# Shaping a nanobody against ferrous iron transport protein A

The target is ferrous iron transport protein A from Eubacteriales: MNFCSLDTVKIGKTSKIIDINCNQLIKRRLFDLGIIENSNITPVFRSPFKDPTAYLIRGTIIALRSEDTQKIIVTI

The starting nanobody (VHH) has 124 residues: QVQLQESGGGLVQAGDSLRLSCAASGRTSSIDDMGWFRQAPGKEREFVAGISWRGGTTHYADFVKGRFTISRDNVKNTVYLQMNSLKPEDTAVYYCAAWRKDFFSRWAYFFGYWGQGTQVTVSS

Predicted starting complex, target first:
Amino acid sequence: MNFCSLDTVKIGKTSKIIDINCNQLIKRRLFDLGIIENSNITPVFRSPFKDPTAYLIRGTIIALRSEDTQKIIVTI
Amino acid sequence: QVQLQESGGGLVQAGDSLRLSCAASGRTSSIDDMGWFRQAPGKEREFVAGISWRGGTTHYADFVKGRFTISRDNVKNTVYLQMNSLKPEDTAVYYCAAWRKDFFSRWAYFFGYWGQGTQVTVSS
Repeated sequence: MNFCSLDTVKIGKTSKIIDINCNQLIKRRLFDLGIIENSNITPVFRSPFKDPTAYLIRGTIIALRSEDTQKIIVTI
Repeated sequence: QVQLQESGGGLVQAGDSLRLSCAASGRTSSIDDMGWFRQAPGKEREFVAGISWRGGTTHYADFVKGRFTISRDNVKNTVYLQMNSLKPEDTAVYYCAAWRKDFFSRWAYFFGYWGQGTQVTVSS
């Protein structure tokens, strides 16, 4: 089973969230958005400047920056 | 606010083509990127294709495999999805979406705009 950080997932590739290692404030905000362990998440657009990246999760599009997505562990 | 309206769905046979349109109206200057998503009954909404507003960069989901082409008309603020070689598994409600560039934070305040959806049904 291959684990990686969410920021390394290619556009259009769906991964599953295994662990969210962000601080508690950020983790709570992610939970409020429905971003939780075992959720599927797919990067759908990336800024030409690298950040932020737009992700599809639970039928919504949200923008996340690599400083946060580096702390989110996924499996492909 | 931005309003998105899809059109062009319908009932077709396997192997047929359809062209979906998504017209954007309202405060469209806030739109950076647009795309197509789809949702079959009992499944999560999934990405189909995306196109950047200014750069023309396109992205496609792996299942598209060259069958669909996304394009845009910047004068009409309209995005198209040309769907060729349709299969029964392409049956879904197709949604147009737009992503804003103007993020006030890096969190949920940047939900995209969604259309109402257009049904595509492909019979075998």

The site spans target strands carrying Val44, Phe45, Ala54, Leu56, Ile61 and Ala63, loops carrying Ile11, Gly12, Lys13, Ser47 and Pro52, and a helix carrying Arg29. Residues are numbered sequentially along each chain, without an antibody numbering scheme.

Every structure and outcome here comes from computer prediction, and none is a laboratory measurement. Each design makes its changes to the best nanobody so far, the current lead, and is compared with it. The starting nanobody, which the model cannot place reliably on the target, is the initial lead.

## Design 1: Ile51 to Val

What happens when Ile51 in CDR2 becomes Val?

Result: Predicted binding is essentially unchanged, and the lead stays. Valine keeps the branched, hydrophobic character with one carbon fewer. Neither version settles on the target, so there are no contacts to compare.

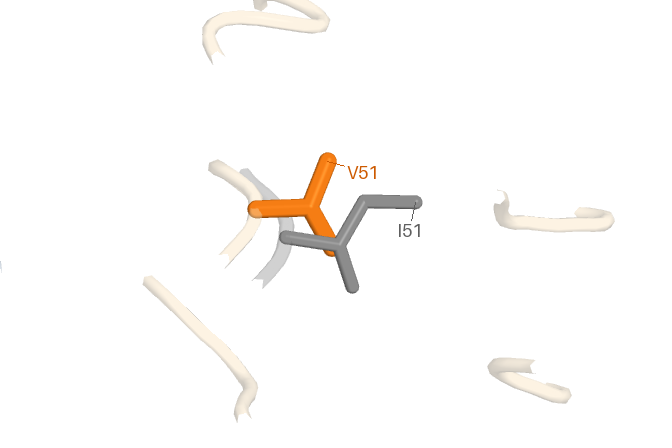
Ile51 to Val, with no target residue close enough to draw; close-ups show the old side chain in gray, the new in orange and target residues in blue. The close-ups each come from a single predicted structure, whose polar contacts are dashed; the description keeps to bonds found in a majority of the models.

## Design 2: Arg106 to Gln and Tyr109 to Phe

How does CDR3 respond to Gln in place of Arg106 and Phe in place of Tyr109?

Result: The pair scores about level with the current lead and is not kept. A positive charge and a hydroxyl group are gone, but the nanobody's position remains uncertain, so we learn little about either.

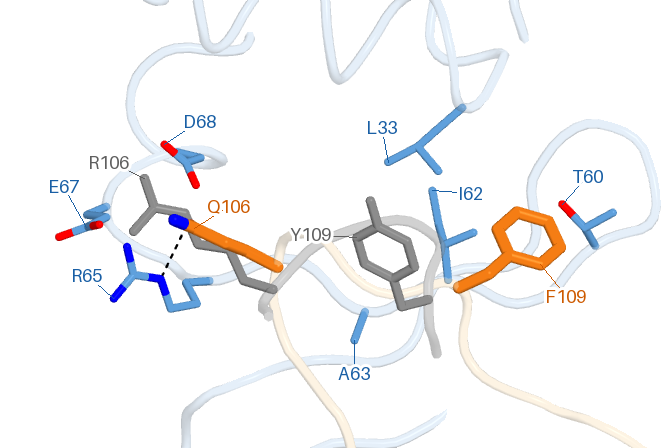
Arg106 to Gln and Tyr109 to Phe, with target residues including Leu33, Arg65, Glu67 and Asp68.

## Design 3: Asp33 to Ala and Phe104 to Ser

What follows from changing Asp33 in CDR1 to Ala and Phe104 in CDR3 to Ser?

Result: The modelled interface improves, and this design becomes the current lead. The nanobody now takes a defined position, with its Ala33 against target Phe45, while Ser104 makes no consistent contact. A methyl group plausibly suits an aromatic neighbour better than a carboxylate, which is costly to strip of water. The changes arrive together, however, so neither can take the credit alone.

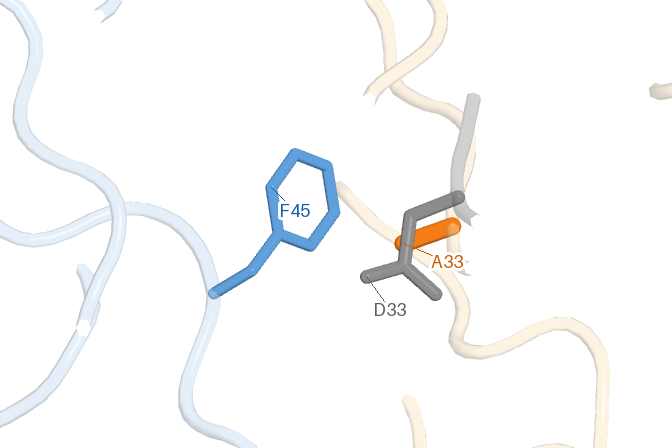
Asp33 to Ala, with target Phe45.

## Design 4: Gly50 to Leu

What does Leu do in place of Gly50 in CDR2?

Result: The change is predicted to be severely damaging and is dropped. Gly50 has no steady contact with the target, yet with Leu the model can no longer place the nanobody reliably. Glycine may leave room that the two surfaces need to approach each other.

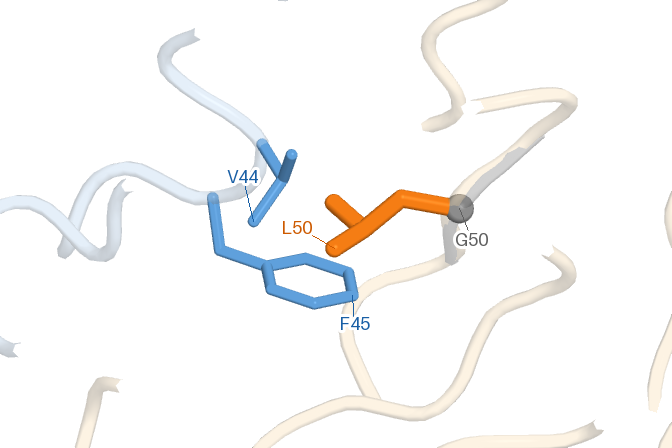
Gly50 to Leu, laid onto the earlier design's pose, with target Val44 and Phe45.

## Design 5: Tyr109 to Leu

How does the nanobody fare with Leu at CDR3 position 109 instead of Tyr?

Result: The change is predicted to be tolerated, without displacing the lead. Both side chains rest against target Leu33. That contact apparently needs only a nonpolar surface, which Leu supplies without a ring or hydroxyl.

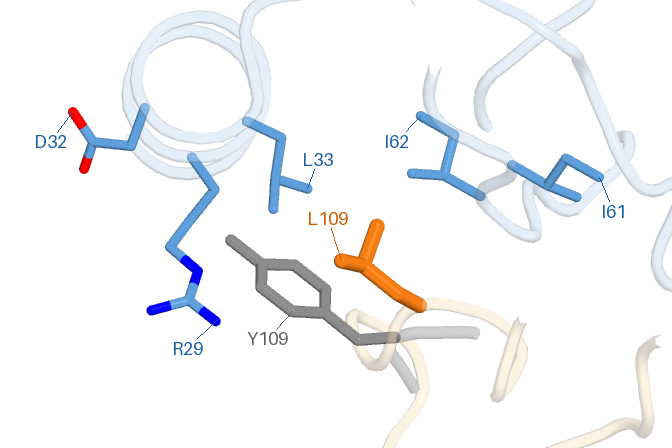
Tyr109 to Leu, with target residues including Arg29, Leu33 and Ile61.

## Design 6: Ser105 to Trp

What if Ser105 in CDR3 grows into Trp?

Result: Predicted binding stays about the same, as does the lead. Ser105 only grazes target Arg65, and Trp finds no lasting partner. Its large ring adds surface that the interface appears not to use.

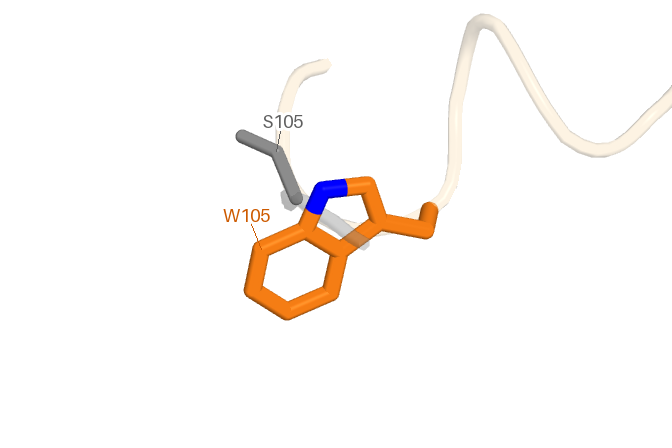
Ser105 to Trp, with no target residue close enough to draw.

## Design 7: Ser105 to Gly and Trp107 to Gly

What happens when both Ser105 and Trp107 in CDR3 become Gly?

Result: The modelled interface deteriorates sharply, and the pair is discarded. In the lead, Ser105 brushes target Arg65, while Trp107 lies against target Ile26 and Arg29. With the glycines, no dependable placement remains. Losing the ring and loosening the loop could both contribute, and this design cannot separate them.

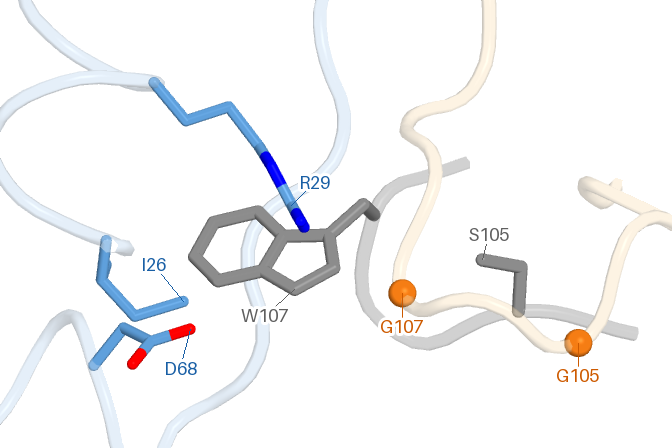
Trp107 to Gly and Ser105 to Gly, with target Ile26, Arg29 and Asp68.

## Design 8: Ser105 to Gln

How does Gln compare with Ser at CDR3 position 105?

Result: The two score about alike, so Ser stays. A faint contact with target Arg65 gives way to a faint one with target Arg29. Since Ser, Trp and Gln perform similarly, this position probably sits at the margin of the interface.

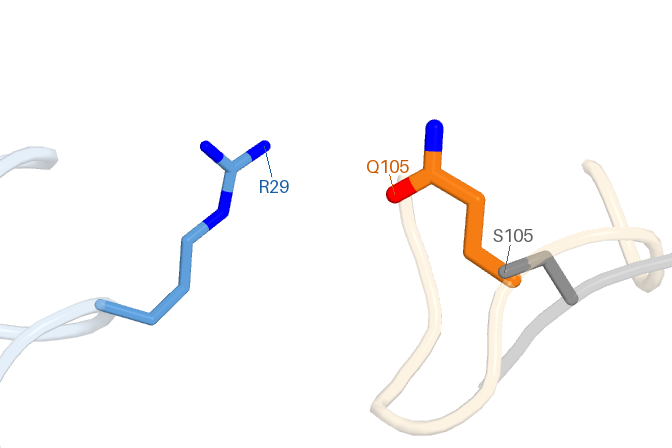
Ser105 to Gln, with target Arg29.

## Design 9: Gly112 to Ala

What comes of replacing Gly112 in CDR3 with Ala?

Result: The change is predicted to boost binding and joins the current lead. Glycine makes no steady target contact, whereas the new methyl group meets target Ile61. It likely fills a small gap beside that hydrophobic side chain, and it may also restrain the loop's backbone.

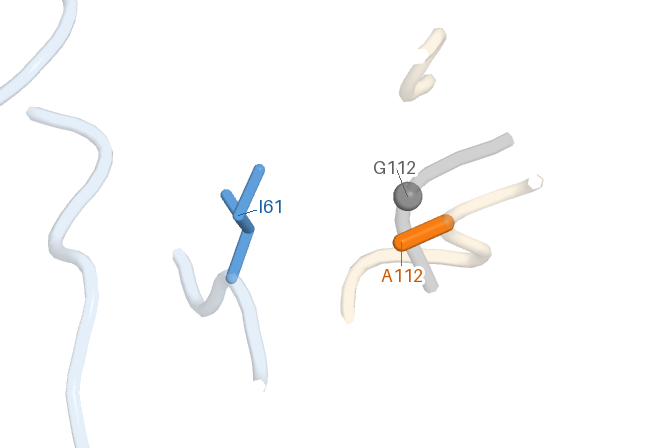
Gly112 to Ala, with target Ile61.

## Design 10: Ala97 to Lys

What is the effect of Lys in place of Ala97, at the base of CDR3?

Result: Predicted binding is greatly reduced, and Ala stays. Ala97 has no regular target partner, but with Lys the complex loses its defined arrangement. Lost contacts cannot explain this. A long, charged side chain may disturb the packing that supports CDR3.

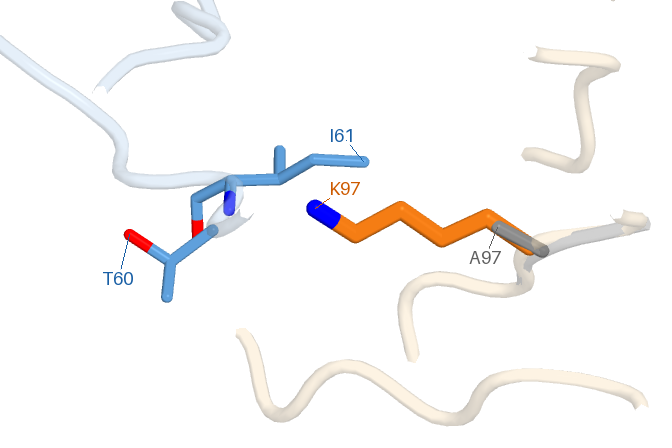
Ala97 to Lys, laid onto the earlier design's pose, with target Thr60 and Ile61.

## Design 11: Trp107 to Gly

What does changing Trp107 in CDR3 to Gly do on its own?

Result: This design scores below the current lead and is set aside. Trp107 presses against target Arg29 and Leu33, while Gly only skims target Pro52 and Ala63. The nanobody's Arg106 also loses its salt bridges to target Glu67 and Asp68. A tryptophan ring suits both arginine's flat charged group and a leucine, and it seems to hold this stretch of loop in place.

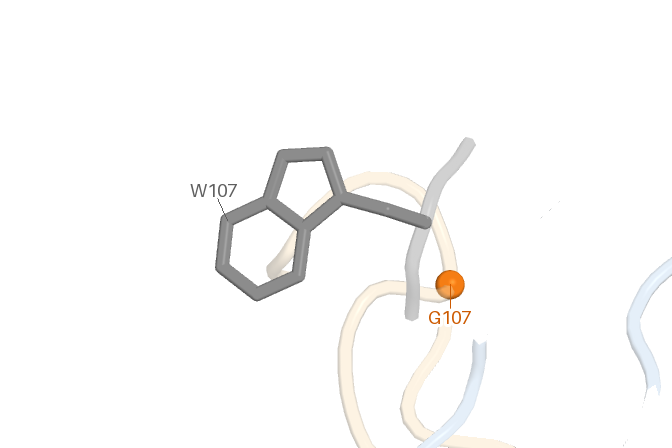
Trp107 to Gly, with the old binder laid onto the new pose and no target residue close enough to draw.

## Design 12: Ala33 to Leu and Phe110 to Ala

How does the nanobody respond to Leu for Ala33 in CDR1 and Ala for Phe110 in CDR3?

Result: Together they are predicted to diminish binding drastically, and neither is kept. In the lead, Ala33 touches target Phe45, and Phe110 covers target Ala54, Ile61, Ile62 and Ala63. The variant has no trustworthy position on the target. Removing the ring may leave a hydrophobic patch bare, and Leu may crowd target Phe45; either could be responsible.

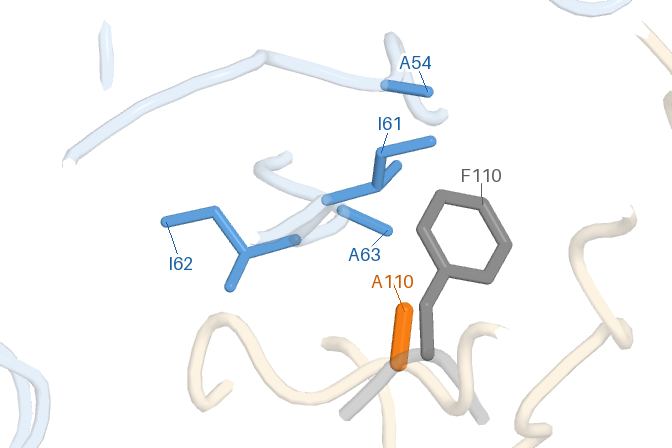
Phe110 to Ala, with target Ala54, Ile61, Ile62 and Ala63.

## Design 13: Trp99 to Asp

What happens with Asp at CDR3 position 99 instead of Trp?

Result: The design scores far below the current lead, which stands. Trp99 sits against target Val44, Phe45 and Ile61, and with Asp the model loses confidence in the placement. These nonpolar neighbours offer a carboxylate no compensating charge, a likely reason for the drop.

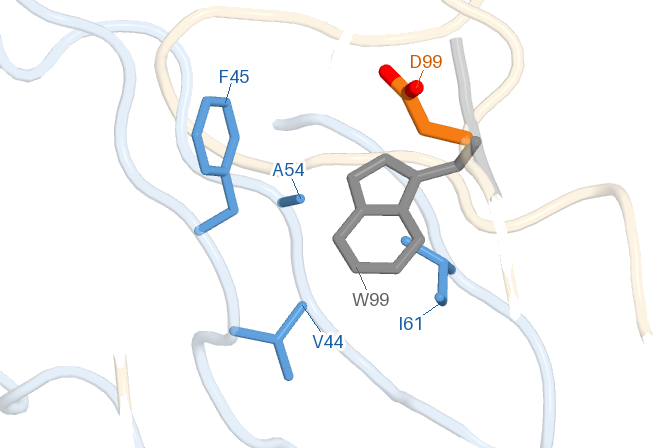
Trp99 to Asp, laid onto the earlier design's pose, with target Val44, Phe45, Ala54 and Ile61.

## Design 14: Ala33 to Leu and Trp107 to Asp

What follows when Ala33 in CDR1 becomes Leu and Trp107 in CDR3 becomes Asp?

Result: The pair is predicted to be highly damaging and is not carried forward. The lead's contacts, Ala33 with target Phe45 and Trp107 with target Arg29 and Leu33, give way to an uncertain placement. Asp could in principle pair with arginine, but it cannot replace a broad ring. Leu at nanobody position 33 appears in two steep declines, though never alone, so its share is unknown.

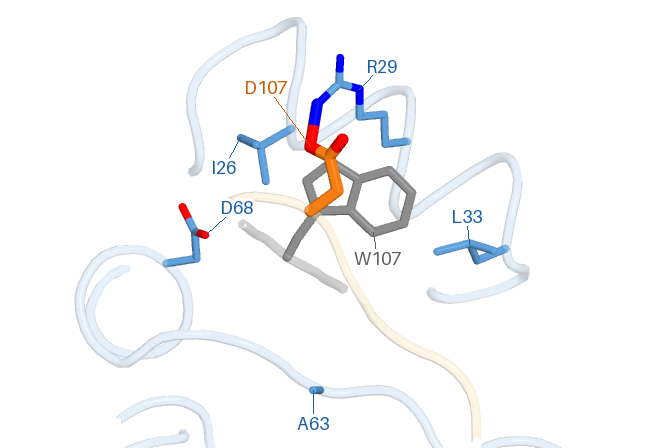
Trp107 to Asp, with target residues including Ile26, Arg29 and Leu33.

## Design 15: Trp99 to Leu

What happens with Leu at CDR3 position 99 instead of Trp?

Result: Predicted binding is greatly improved, making this the current lead. Of the three target residues that Trp touches, Val44, Phe45 and Ile61, Leu retains only Ile61. The nanobody's Tyr109 also leaves target Leu33. These lost contacts do not explain the gain. Taken with the Asp result, it suggests that position 99 needs a hydrophobic side chain, and that one smaller than Trp lets the surfaces fit better.

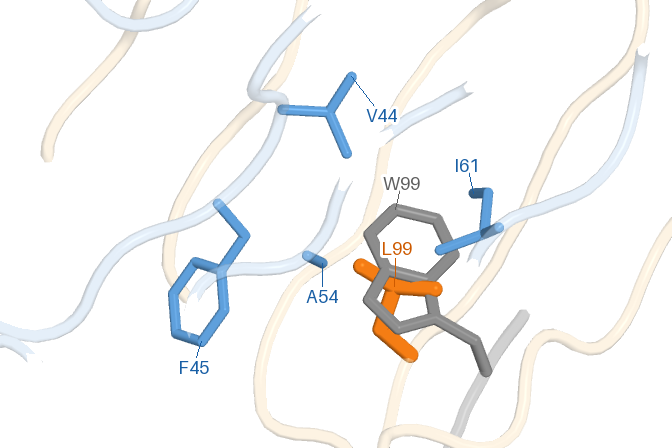
Trp99 to Leu, with target Val44, Phe45, Ala54 and Ile61.

## Design 16: Asp32 to Asn and Phe110 to Val

What comes of changing Asp32 in CDR1 to Asn and Phe110 in CDR3 to Val?

Result: The modelled interface deteriorates, so the lead holds. The nanobody's Asp32 rests on target Phe45, but Asn has no stable contact. Phe110 reaches target Phe45, Pro52, Ala54 and Ala63, while Val reaches only Ile61 and Ala63. A new contact between nanobody Arg106 and target Ile26 does not make up the difference. Valine may be too short for this patch, although the Asn could also contribute.

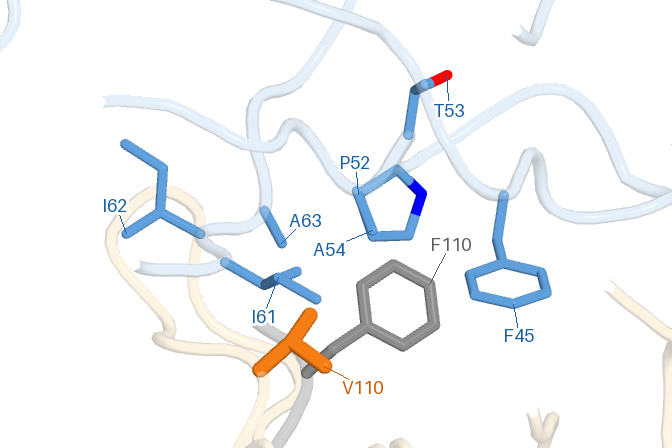
Phe110 to Val, with target residues including Phe45, Pro52, Ala54, Ile61 and Ala63.

## Design 17: Ser52 to Asp

How does Asp fare in place of Ser52 in CDR2?

Result: The change is predicted to be tolerated but is not adopted. Both residues touch target Phe45. The carboxylate may remain exposed to water here, which would explain why it costs so little beside an aromatic ring.

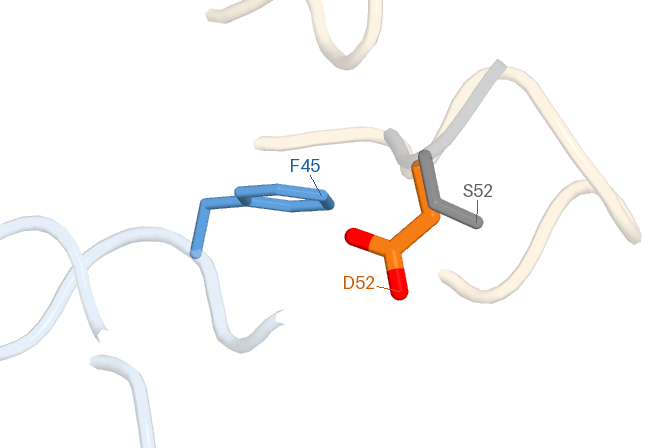
Ser52 to Asp, with target Phe45.

## Design 18: Lys101 to Leu

What if Lys101 in CDR3 becomes Leu?

Result: Predicted binding is about unchanged, and Lys stays. Lys101 lightly touches target Ser47, whereas Leu settles against target Pro52, as does the nanobody's Phe103. Proline's ring is a reasonable hydrophobic partner, but the added contacts bring no clear predicted benefit.

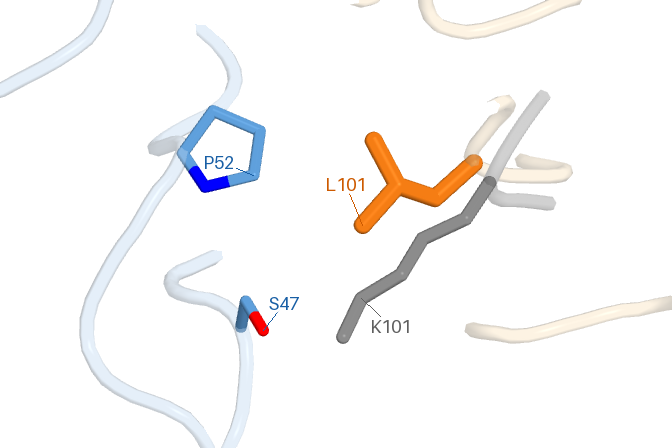
Lys101 to Leu, with target Ser47 and Pro52.

## The resulting nanobody

The best overall is design 15: QVQLQESGGGLVQAGDSLRLSCAASGRTSSIDAMGWFRQAPGKEREFVAGISWRGGTTHYADFVKGRFTISRDNVKNTVYLQMNSLKPEDTAVYYCAALRKDFSSRWAYFFAYWGQGTQVTVSS

It carries Asp33 to Ala, Trp99 to Leu, Phe104 to Ser and Gly112 to Ala. It scores far above the start, and its interface is predicted with confidence.

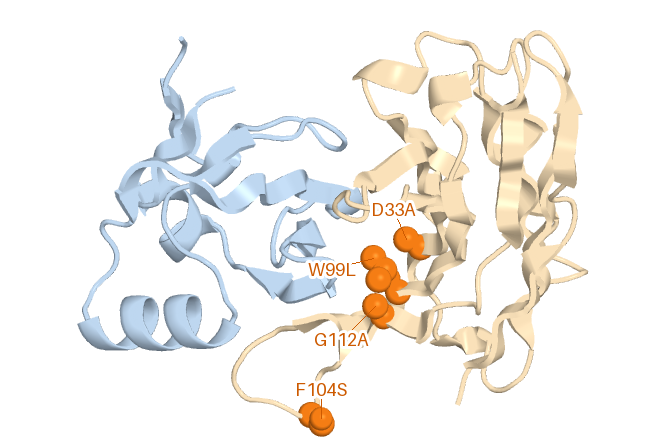
The whole final complex, with the target pale blue, the binder pale orange and side chains that differ from the start as orange spheres.

## What this target wants from a binder

The predictions favor a close hydrophobic fit around target Ile61 and Phe45. Target Ile61 meets the nanobody's Leu99 and Ala112, along with framework Phe37 and Trp114. Size matters: a medium aliphatic side chain is preferred at 99, and a methyl group beats glycine at 112. Target Phe45 meets the nanobody's Asp32, Ala33, Ser52 and Phe110. A small side chain at 33 and an aromatic ring at 110 look preferable, though both are tested only in paired changes.

Around this centre, the predictions favor keeping the broad ring of nanobody Trp107 against target Arg29. Other nanobody contacts are modelled but untested: Phe37 with target Val44 and Leu56, Phe47 with target Gly12 and Val44, His59 with target Ile11, and a salt bridge from Asp62 to target Lys13.

Nanobody positions 52, 101, 105 and 109 accept the single changes tried, without clear gain. The predictions argue against bulk at 50, a long charged side chain at 97, an acid at 99 and removal of the ring at 107.